Designing a minibinder for a Neisseriaceae DUF1857 family protein

Target sequence: MQFEHLVAVNQPGNPGLRALTRDELWRGLLRRALSALDFVESLETDVEHEAGEGYSERSWGYGNFEVRVRIEHAAPDTIVVRTHPLPDDEGGRLTITVEEPEAGHLFVRFAYLTPLPEGVVDGVDVAAYLRSAYRDTDVAIIRRIREMVEAGEL

Starting binder: MEEEVFKVVEAIKGWGPYYRLKILLILAQSVHEMIEEGELSEEEEEEAKRVKKALVKIIKEEYEKIRQ

Co-folded model of the target and the binder:
């Protein structure tokens, strides 16, 4: 299935929400990509196998289960995460794009291309539920970046 | 939440084990982030914690099925 979410980063007129600069947002997104242990609860290991200008080849370990990923990044606005194939999962792609249509109005687009099945199974629209779950994690990435900036950890 | 999440878990039980594990991991992360956001009522938070704990248990069982 193929889908995307657009997340508003700054909410002008919301005094309870600290605005992020473009640099803070970019550093946070890159941190999520290259140090995923800080963001993903179930992740136990994050091993870099190779890196160079604008890319990193990594393995993300979830106990006895590993996913190999290639992360490509182009400052100031684009990250692409590609998961390598598994025996019954051909892999996928996440494209993260920083958008600023007006100064200080920051958005992040999370675009997914995943081979996950679509359709209703036993009266359950699994794909719709998964899109909702992915959205929750995307929104949480921005919240976590803001929290880390406020704590001086970025 | 609890009923809906477990309907998904049941609906995918015939899928490939790597697909199922991927789905279970994203569901667990989504529930975890709902708890961390702090917008849930006390009752909703207790439910979410039960759901997360159950998902983590299922995920561990899936590791054993695909470990070769």
């Amino acid at each position: 299935m193929q889908f995307e979410h657009l997340v508003a980063v700054n909410q002008p007129g919301n005094p309870g929400l600290r605005a992020l600069t473009r640099d803070e947002l970019w550093r946070g997104l890159l941190r999520r990509a290259l140090s995923a242990l800080d963001f993903v609860e179930s992740l136990e290991t994050d091993v870099e196998h190779e890196a160079g200008e604008g890319y990193s080849e990594r393995s993300w370990g979830y106990g006895n289960f590993e996913v190999r990923v290639r992360i490509e990044h182009a400052a100031p606005d684009t990250i692409v995460v590609r998961t390598h194939p598994l025996p019954d999962d051909e892999g996928g792609r996440l494209t993260i794009t920083v958008e600023e249509p007006e100064a200080g109005h920051l958005f992040v687009r999370f675009a997914y291309l995943t081979p996950l099945p679509e359709g209703v199974v036993d009266g359950v629209d699994v794909a719709a539920y998964l899109r909702s779950a992915y959205r929750d994690t995307d929104v949480a990435i921005i919240r976590r970046i803001r929290e880390m900036v406020e704590a001086g950890e970025l | 939440m609890e009923e809906e999440v477990f309907k998904v878990v049941e609906a995918i039980k015939g899928w490939g084990p790597y697909y199922r594990l991927k789905i279970l991991l994203i569901l667990a992360q989504s529930v975890h982030e709902m708890i961390e956001e702090g917008e849930l009522s006390e009752e909703e938070e207790e439910e979410a914690k039960r759901v997360k704990k159950a998902l983590v248990k299922i995920i561990k069982e899936e590791y054993e099925k695909i470990r070769q």

All structures and outcomes here are predicted, and none rests on a binding measurement.

Each step swaps binder residues in the reference, the best design so far. Which word fits the I26L variant's binding: stronger or weaker? Prediction: stronger. In the binder's second helix, I26 lies against target A133, Y134 and T137; leucine keeps the first two. Moving the branch away from the backbone may improve the fit, and leucine generally suits helices. I26L enters the reference.

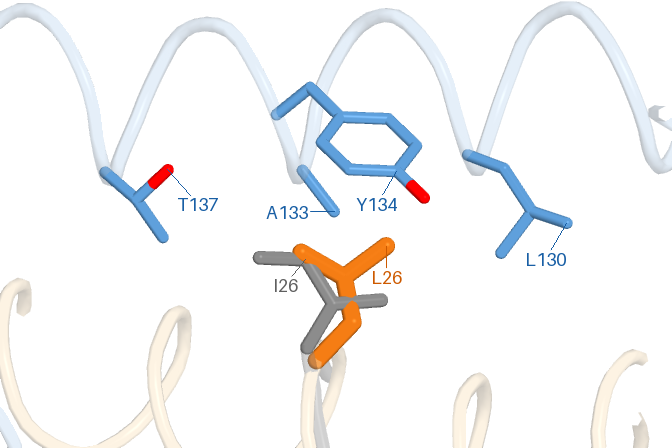
I26L beside target L130, A133, Y134 and T137, with the old side chain gray, the new one orange and target residues blue. The close-ups each come from a single predicted structure, whose polar contacts are dashed; the text goes by what most predictions agree on, which may be fewer bonds.

Is the variant with E4K, L21R and L27G worth pursuing for binding? Prediction: no, it binds far worse, with no reliable placement on the target. Binder E4, in the first helix, and L27, in the second, normally touch target Y129, while L21 meets target F65. Stripping nonpolar cover from these rings could be costly, but no swap can be blamed individually.

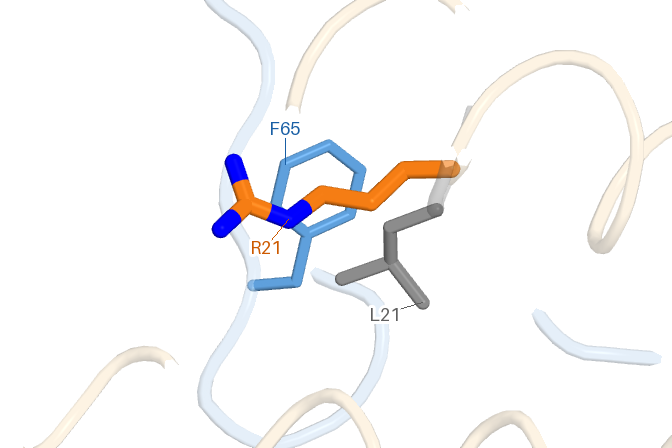
L21R near target F65, laid onto the reference pose.

Is the P17H variant a weaker or stronger partner for the target? Prediction: much weaker, it appears, and its position is uncertain. Binder P17 only grazes target D88, so contacts explain little. Proline may help shape the start of the second helix.

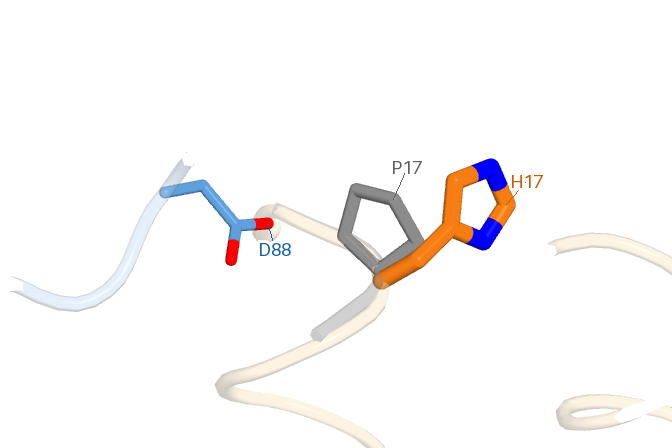
P17H near target D88, laid onto the reference pose.

Does L25V favour or disfavour binding? Prediction: it strongly disfavours binding, leaving no dependable pose. Binder L25 rests on target Y62 and F65, and the shorter valine probably cannot reach these rings as well.

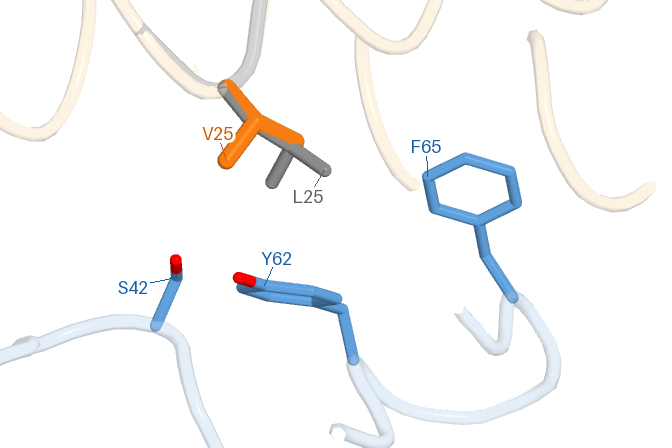
L25V near target S42, Y62 and F65, laid onto the reference pose.

Would M34R be a step backward for this binder? Prediction: no, a large step forward. Late in the second helix, methionine hardly reaches target D136, whereas arginine settles against it. Opposite charges plausibly help, although no salt bridge is modelled. Binder K7 also gains a hydrogen bond to the backbone of target D122. M34R is carried forward.

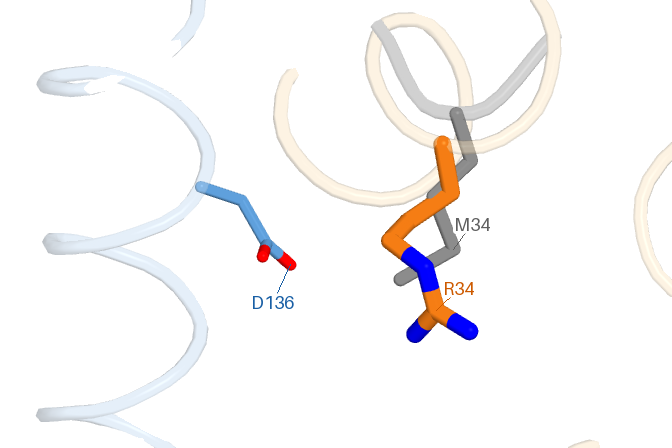
M34R beside target D136.

Is binding stronger or weaker with K22P? Prediction: weaker. Binder K22 touches target F65 and forms a salt bridge with D89; proline keeps only the F65 contact. It also lacks a backbone amide hydrogen, which may disturb the second helix.

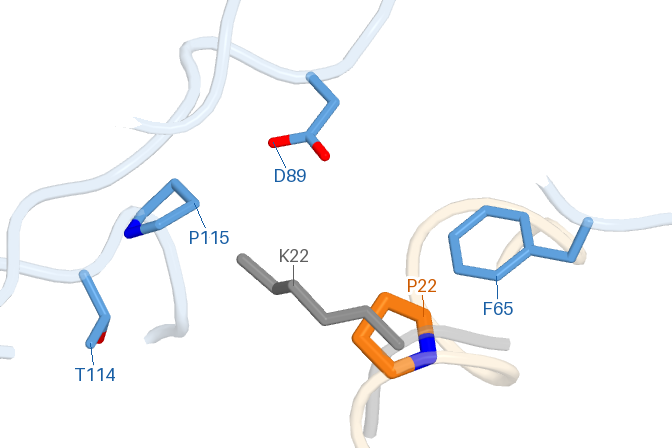
K22P with target F65, D89, T114 and P115.

Is L26K worth pursuing? Prediction: no, it binds far worse, and no convincing complex emerges. Binder L26 fits against target A133 and Y134, where a charged amine would probably be shielded from water without an acidic partner.

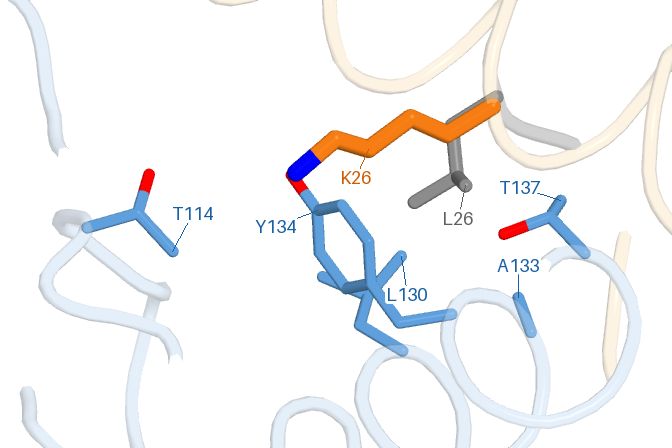
L26K near target L130, A133, Y134 and T137, laid onto the reference pose.

Do G16A, L21F and E36Q together make a weaker or stronger partner? Prediction: a much weaker one, it appears. Binder G16, in the loop before the second helix, gives up its faint touch on target D88, and F21 fails to keep leucine's hold on target F65. Residue 36 skims target R143 either way. A strained loop or an ill-fitting ring could be responsible.

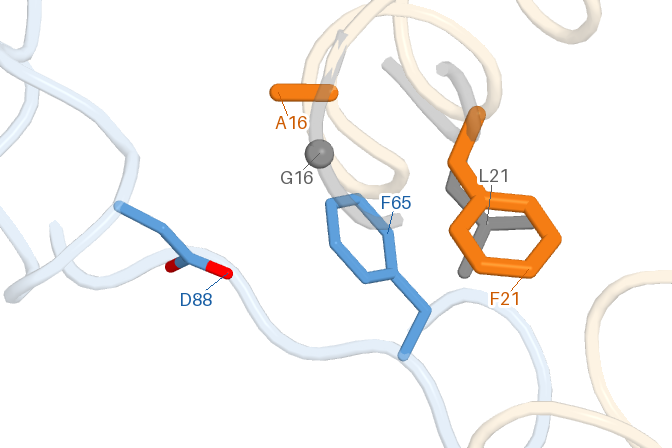
L21F and G16A with target F65 and D88.

Does combining L25Y, H32Y and Y63Q favour or disfavour binding? Prediction: it favours binding. Binder Y25 retains target Y62 and F65 and also reaches S42. Y32 stays against target E41 but loses histidine's hydrogen bond. In the third helix, Q63 gives up much of tyrosine's packing, yet hydrogen-bonds to the target backbone at N64 and F65 as well as Y62. An amide suits exposed backbone, though the credit cannot be divided. All three swaps join the reference.

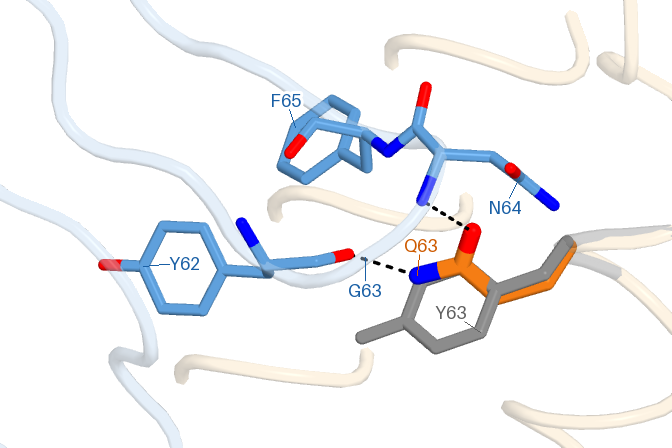
Y63Q beside target Y62, G63, N64 and F65.

Would E36Q alone be a step backward? Prediction: no, more like standing still. Both side chains merely brush target R143, so the charge seems dispensable. This points to G16A or L21F in the earlier loss, although the reference has since changed. E36 stays.

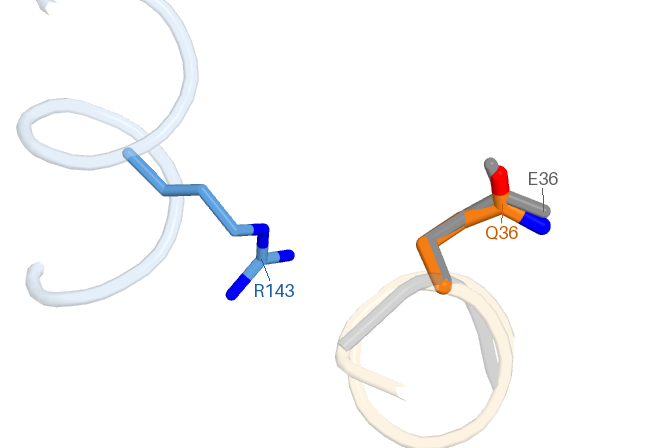
E36Q near target R143.

On the current reference, is binding stronger or weaker with K22P? Prediction: much weaker. Proline touches target F65 but again forfeits the salt bridge to D89, and binder K7 again releases target D122. The lost charge and a distorted helix both remain plausible causes.

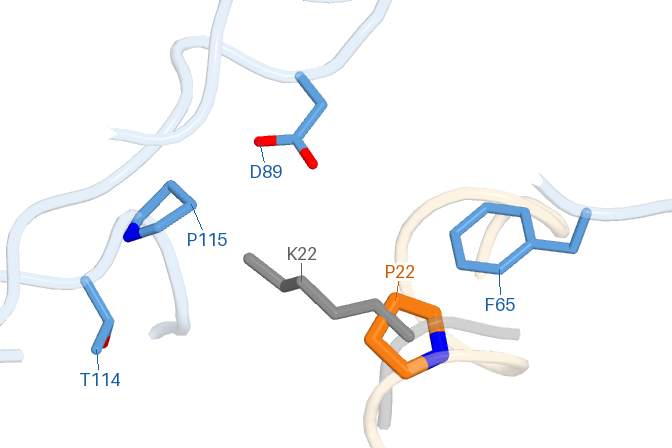
K22P alongside target F65, D89, T114 and P115.

Is R34E worth pursuing for binding? Prediction: no, it binds worse. Where arginine lay against target D136, glutamate brings a like charge close. Repulsion is the likely cost, consistent with the earlier gain from M34R.

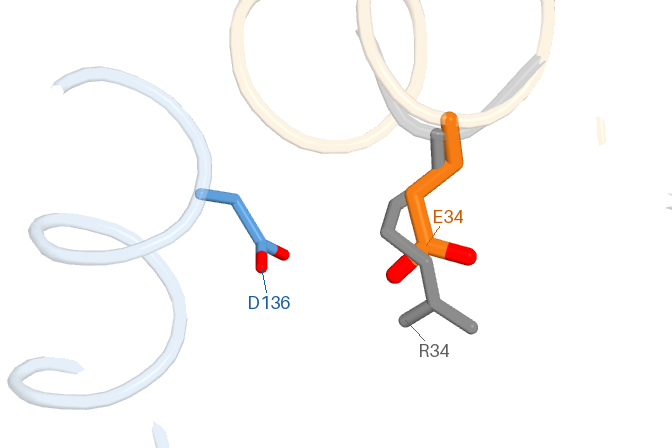
R34E beside target D136.

Is the L26A variant a weaker or stronger partner? Prediction: far weaker, it appears. Alanine still touches target Y134 but loses A133, probably leaving a gap. Together with isoleucine and lysine here, this suggests the site needs both nonpolar bulk and a suitable shape.

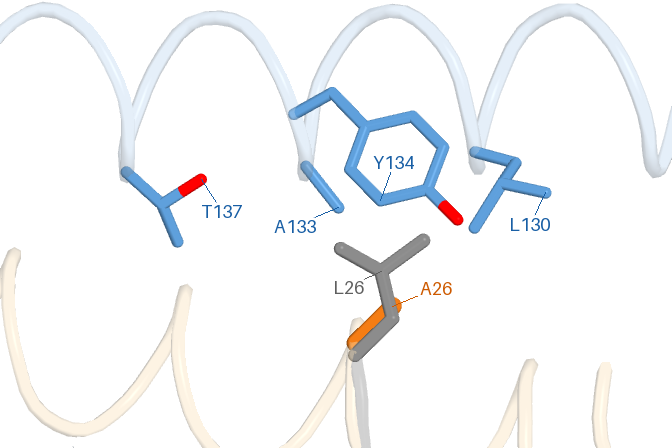
L26A with target L130, A133, Y134 and T137.

Do V5A, I12R and I66V together favour or disfavour binding? Prediction: they strongly disfavour it, and the binder sits differently. The shorter A5 loses target Y129, and V66, in the third helix, loses target N64 and F65. Residue 12, once just touching target P117, now grazes N64. Trimming both ends of the interface may loosen it, but the new arginine could also contribute.

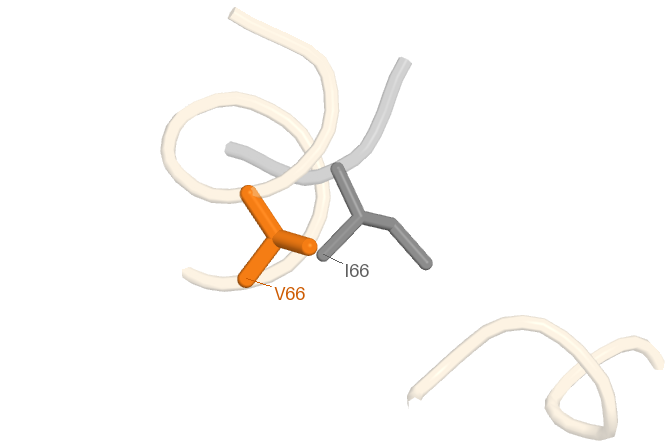
I66V, with the old binder laid onto the new pose.

Would G16Y, P17Y and Y19N together be a step backward? Prediction: yes, binding worsens greatly, and no trustworthy pose remains. Binder G16 and P17 lie lightly against target D88. Y19 contacts target D89, P115 and P117 and hydrogen-bonds to the backbone at D88 and P115. Losing that ring or reshaping the turn could each explain the result.

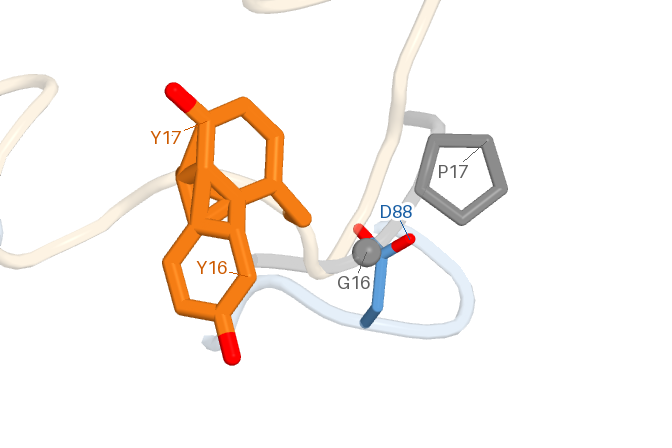
G16Y and P17Y near target D88, laid onto the reference pose.

Which word fits binding with S30V: stronger or weaker? Prediction: weaker. Valine preserves binder S30's contacts with target A133 and D136 but cannot hydrogen-bond to D136. The hydroxyl seems a better neighbour for that carboxylate.

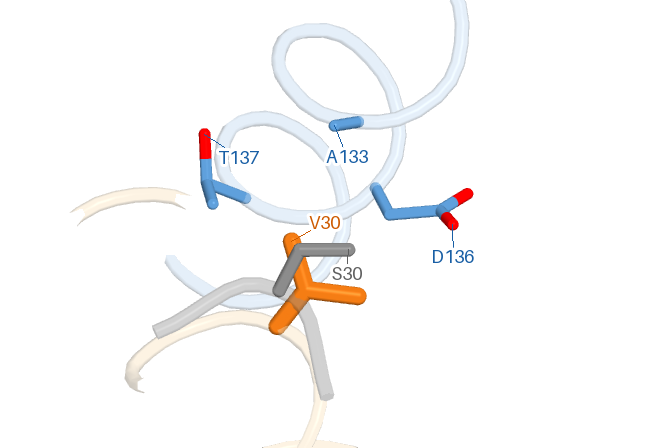
S30V with target A133, D136 and T137.

Is the variant with G16R, L26Y and S30F worth pursuing? Prediction: no, it binds far worse. Binder R16 adds hydrogen bonds to the target backbone at P87 and D88, and Y26 adds one to target T137, but F30 loses the bond to D136. The first helix also sheds contacts with target D122, V124 and Y129. Bulkier side chains may displace the binder, though none is tested alone.

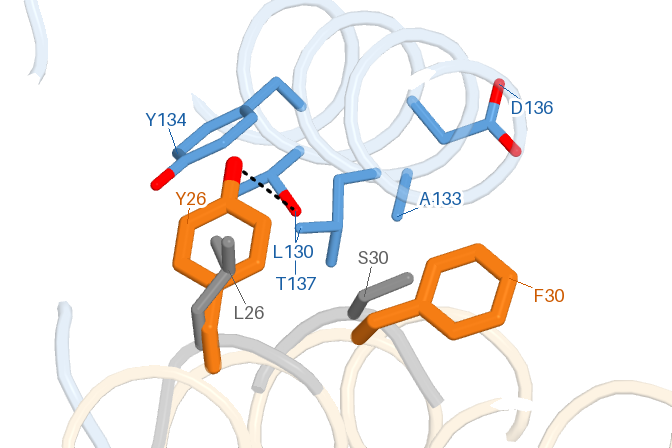
L26Y and S30F with target L130, A133, Y134, D136 and T137.

The best design carries I26L, M34R, L25Y, H32Y and Y63Q. It has a confidently modelled interface and is predicted to bind far better than the start.

Its sequence: MEEEVFKVVEAIKGWGPYYRLKILYLLAQSVYERIEEGELSEEEEEEAKRVKKALVKIIKEEQEKIRQ

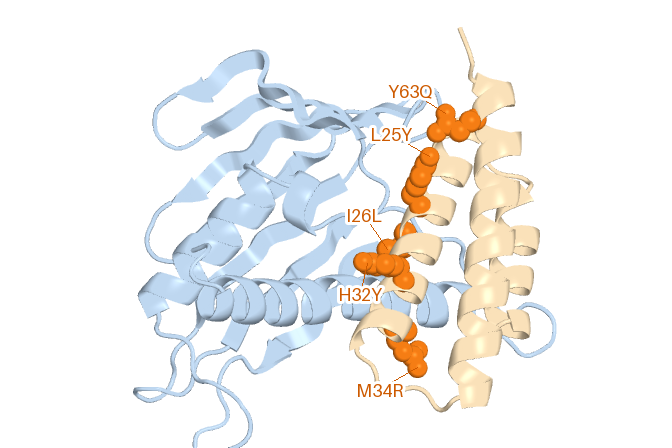
The whole final complex, target pale blue and binder pale orange, with side chains that differ from the start as orange spheres.

The predictions favour a second helix that matches nonpolar patches with well-fitted side chains: leucine at binder position 26 against target A133 and Y134, and a long leucine or tyrosine at 25 against target Y62 and F65. Around these, they favour K22 for target D89, and the hydroxyl of S30 and the positive charge of R34 for target D136.

Binder V5, Y19, L21, L27 and I66 supply further packing, and Q63 bonds to the target backbone, but the evidence for each comes from combined swaps. Binder Y18, Q29, E33 and K52 also make modelled contacts and remain untested.

The predictions argue against shrinking residue 25 or 26, or placing lysine at 26, proline at 22, valine at 30 or an acid at 34. They also favour leaving G16 and P17 alone, since every variant altering that turn fares far worse.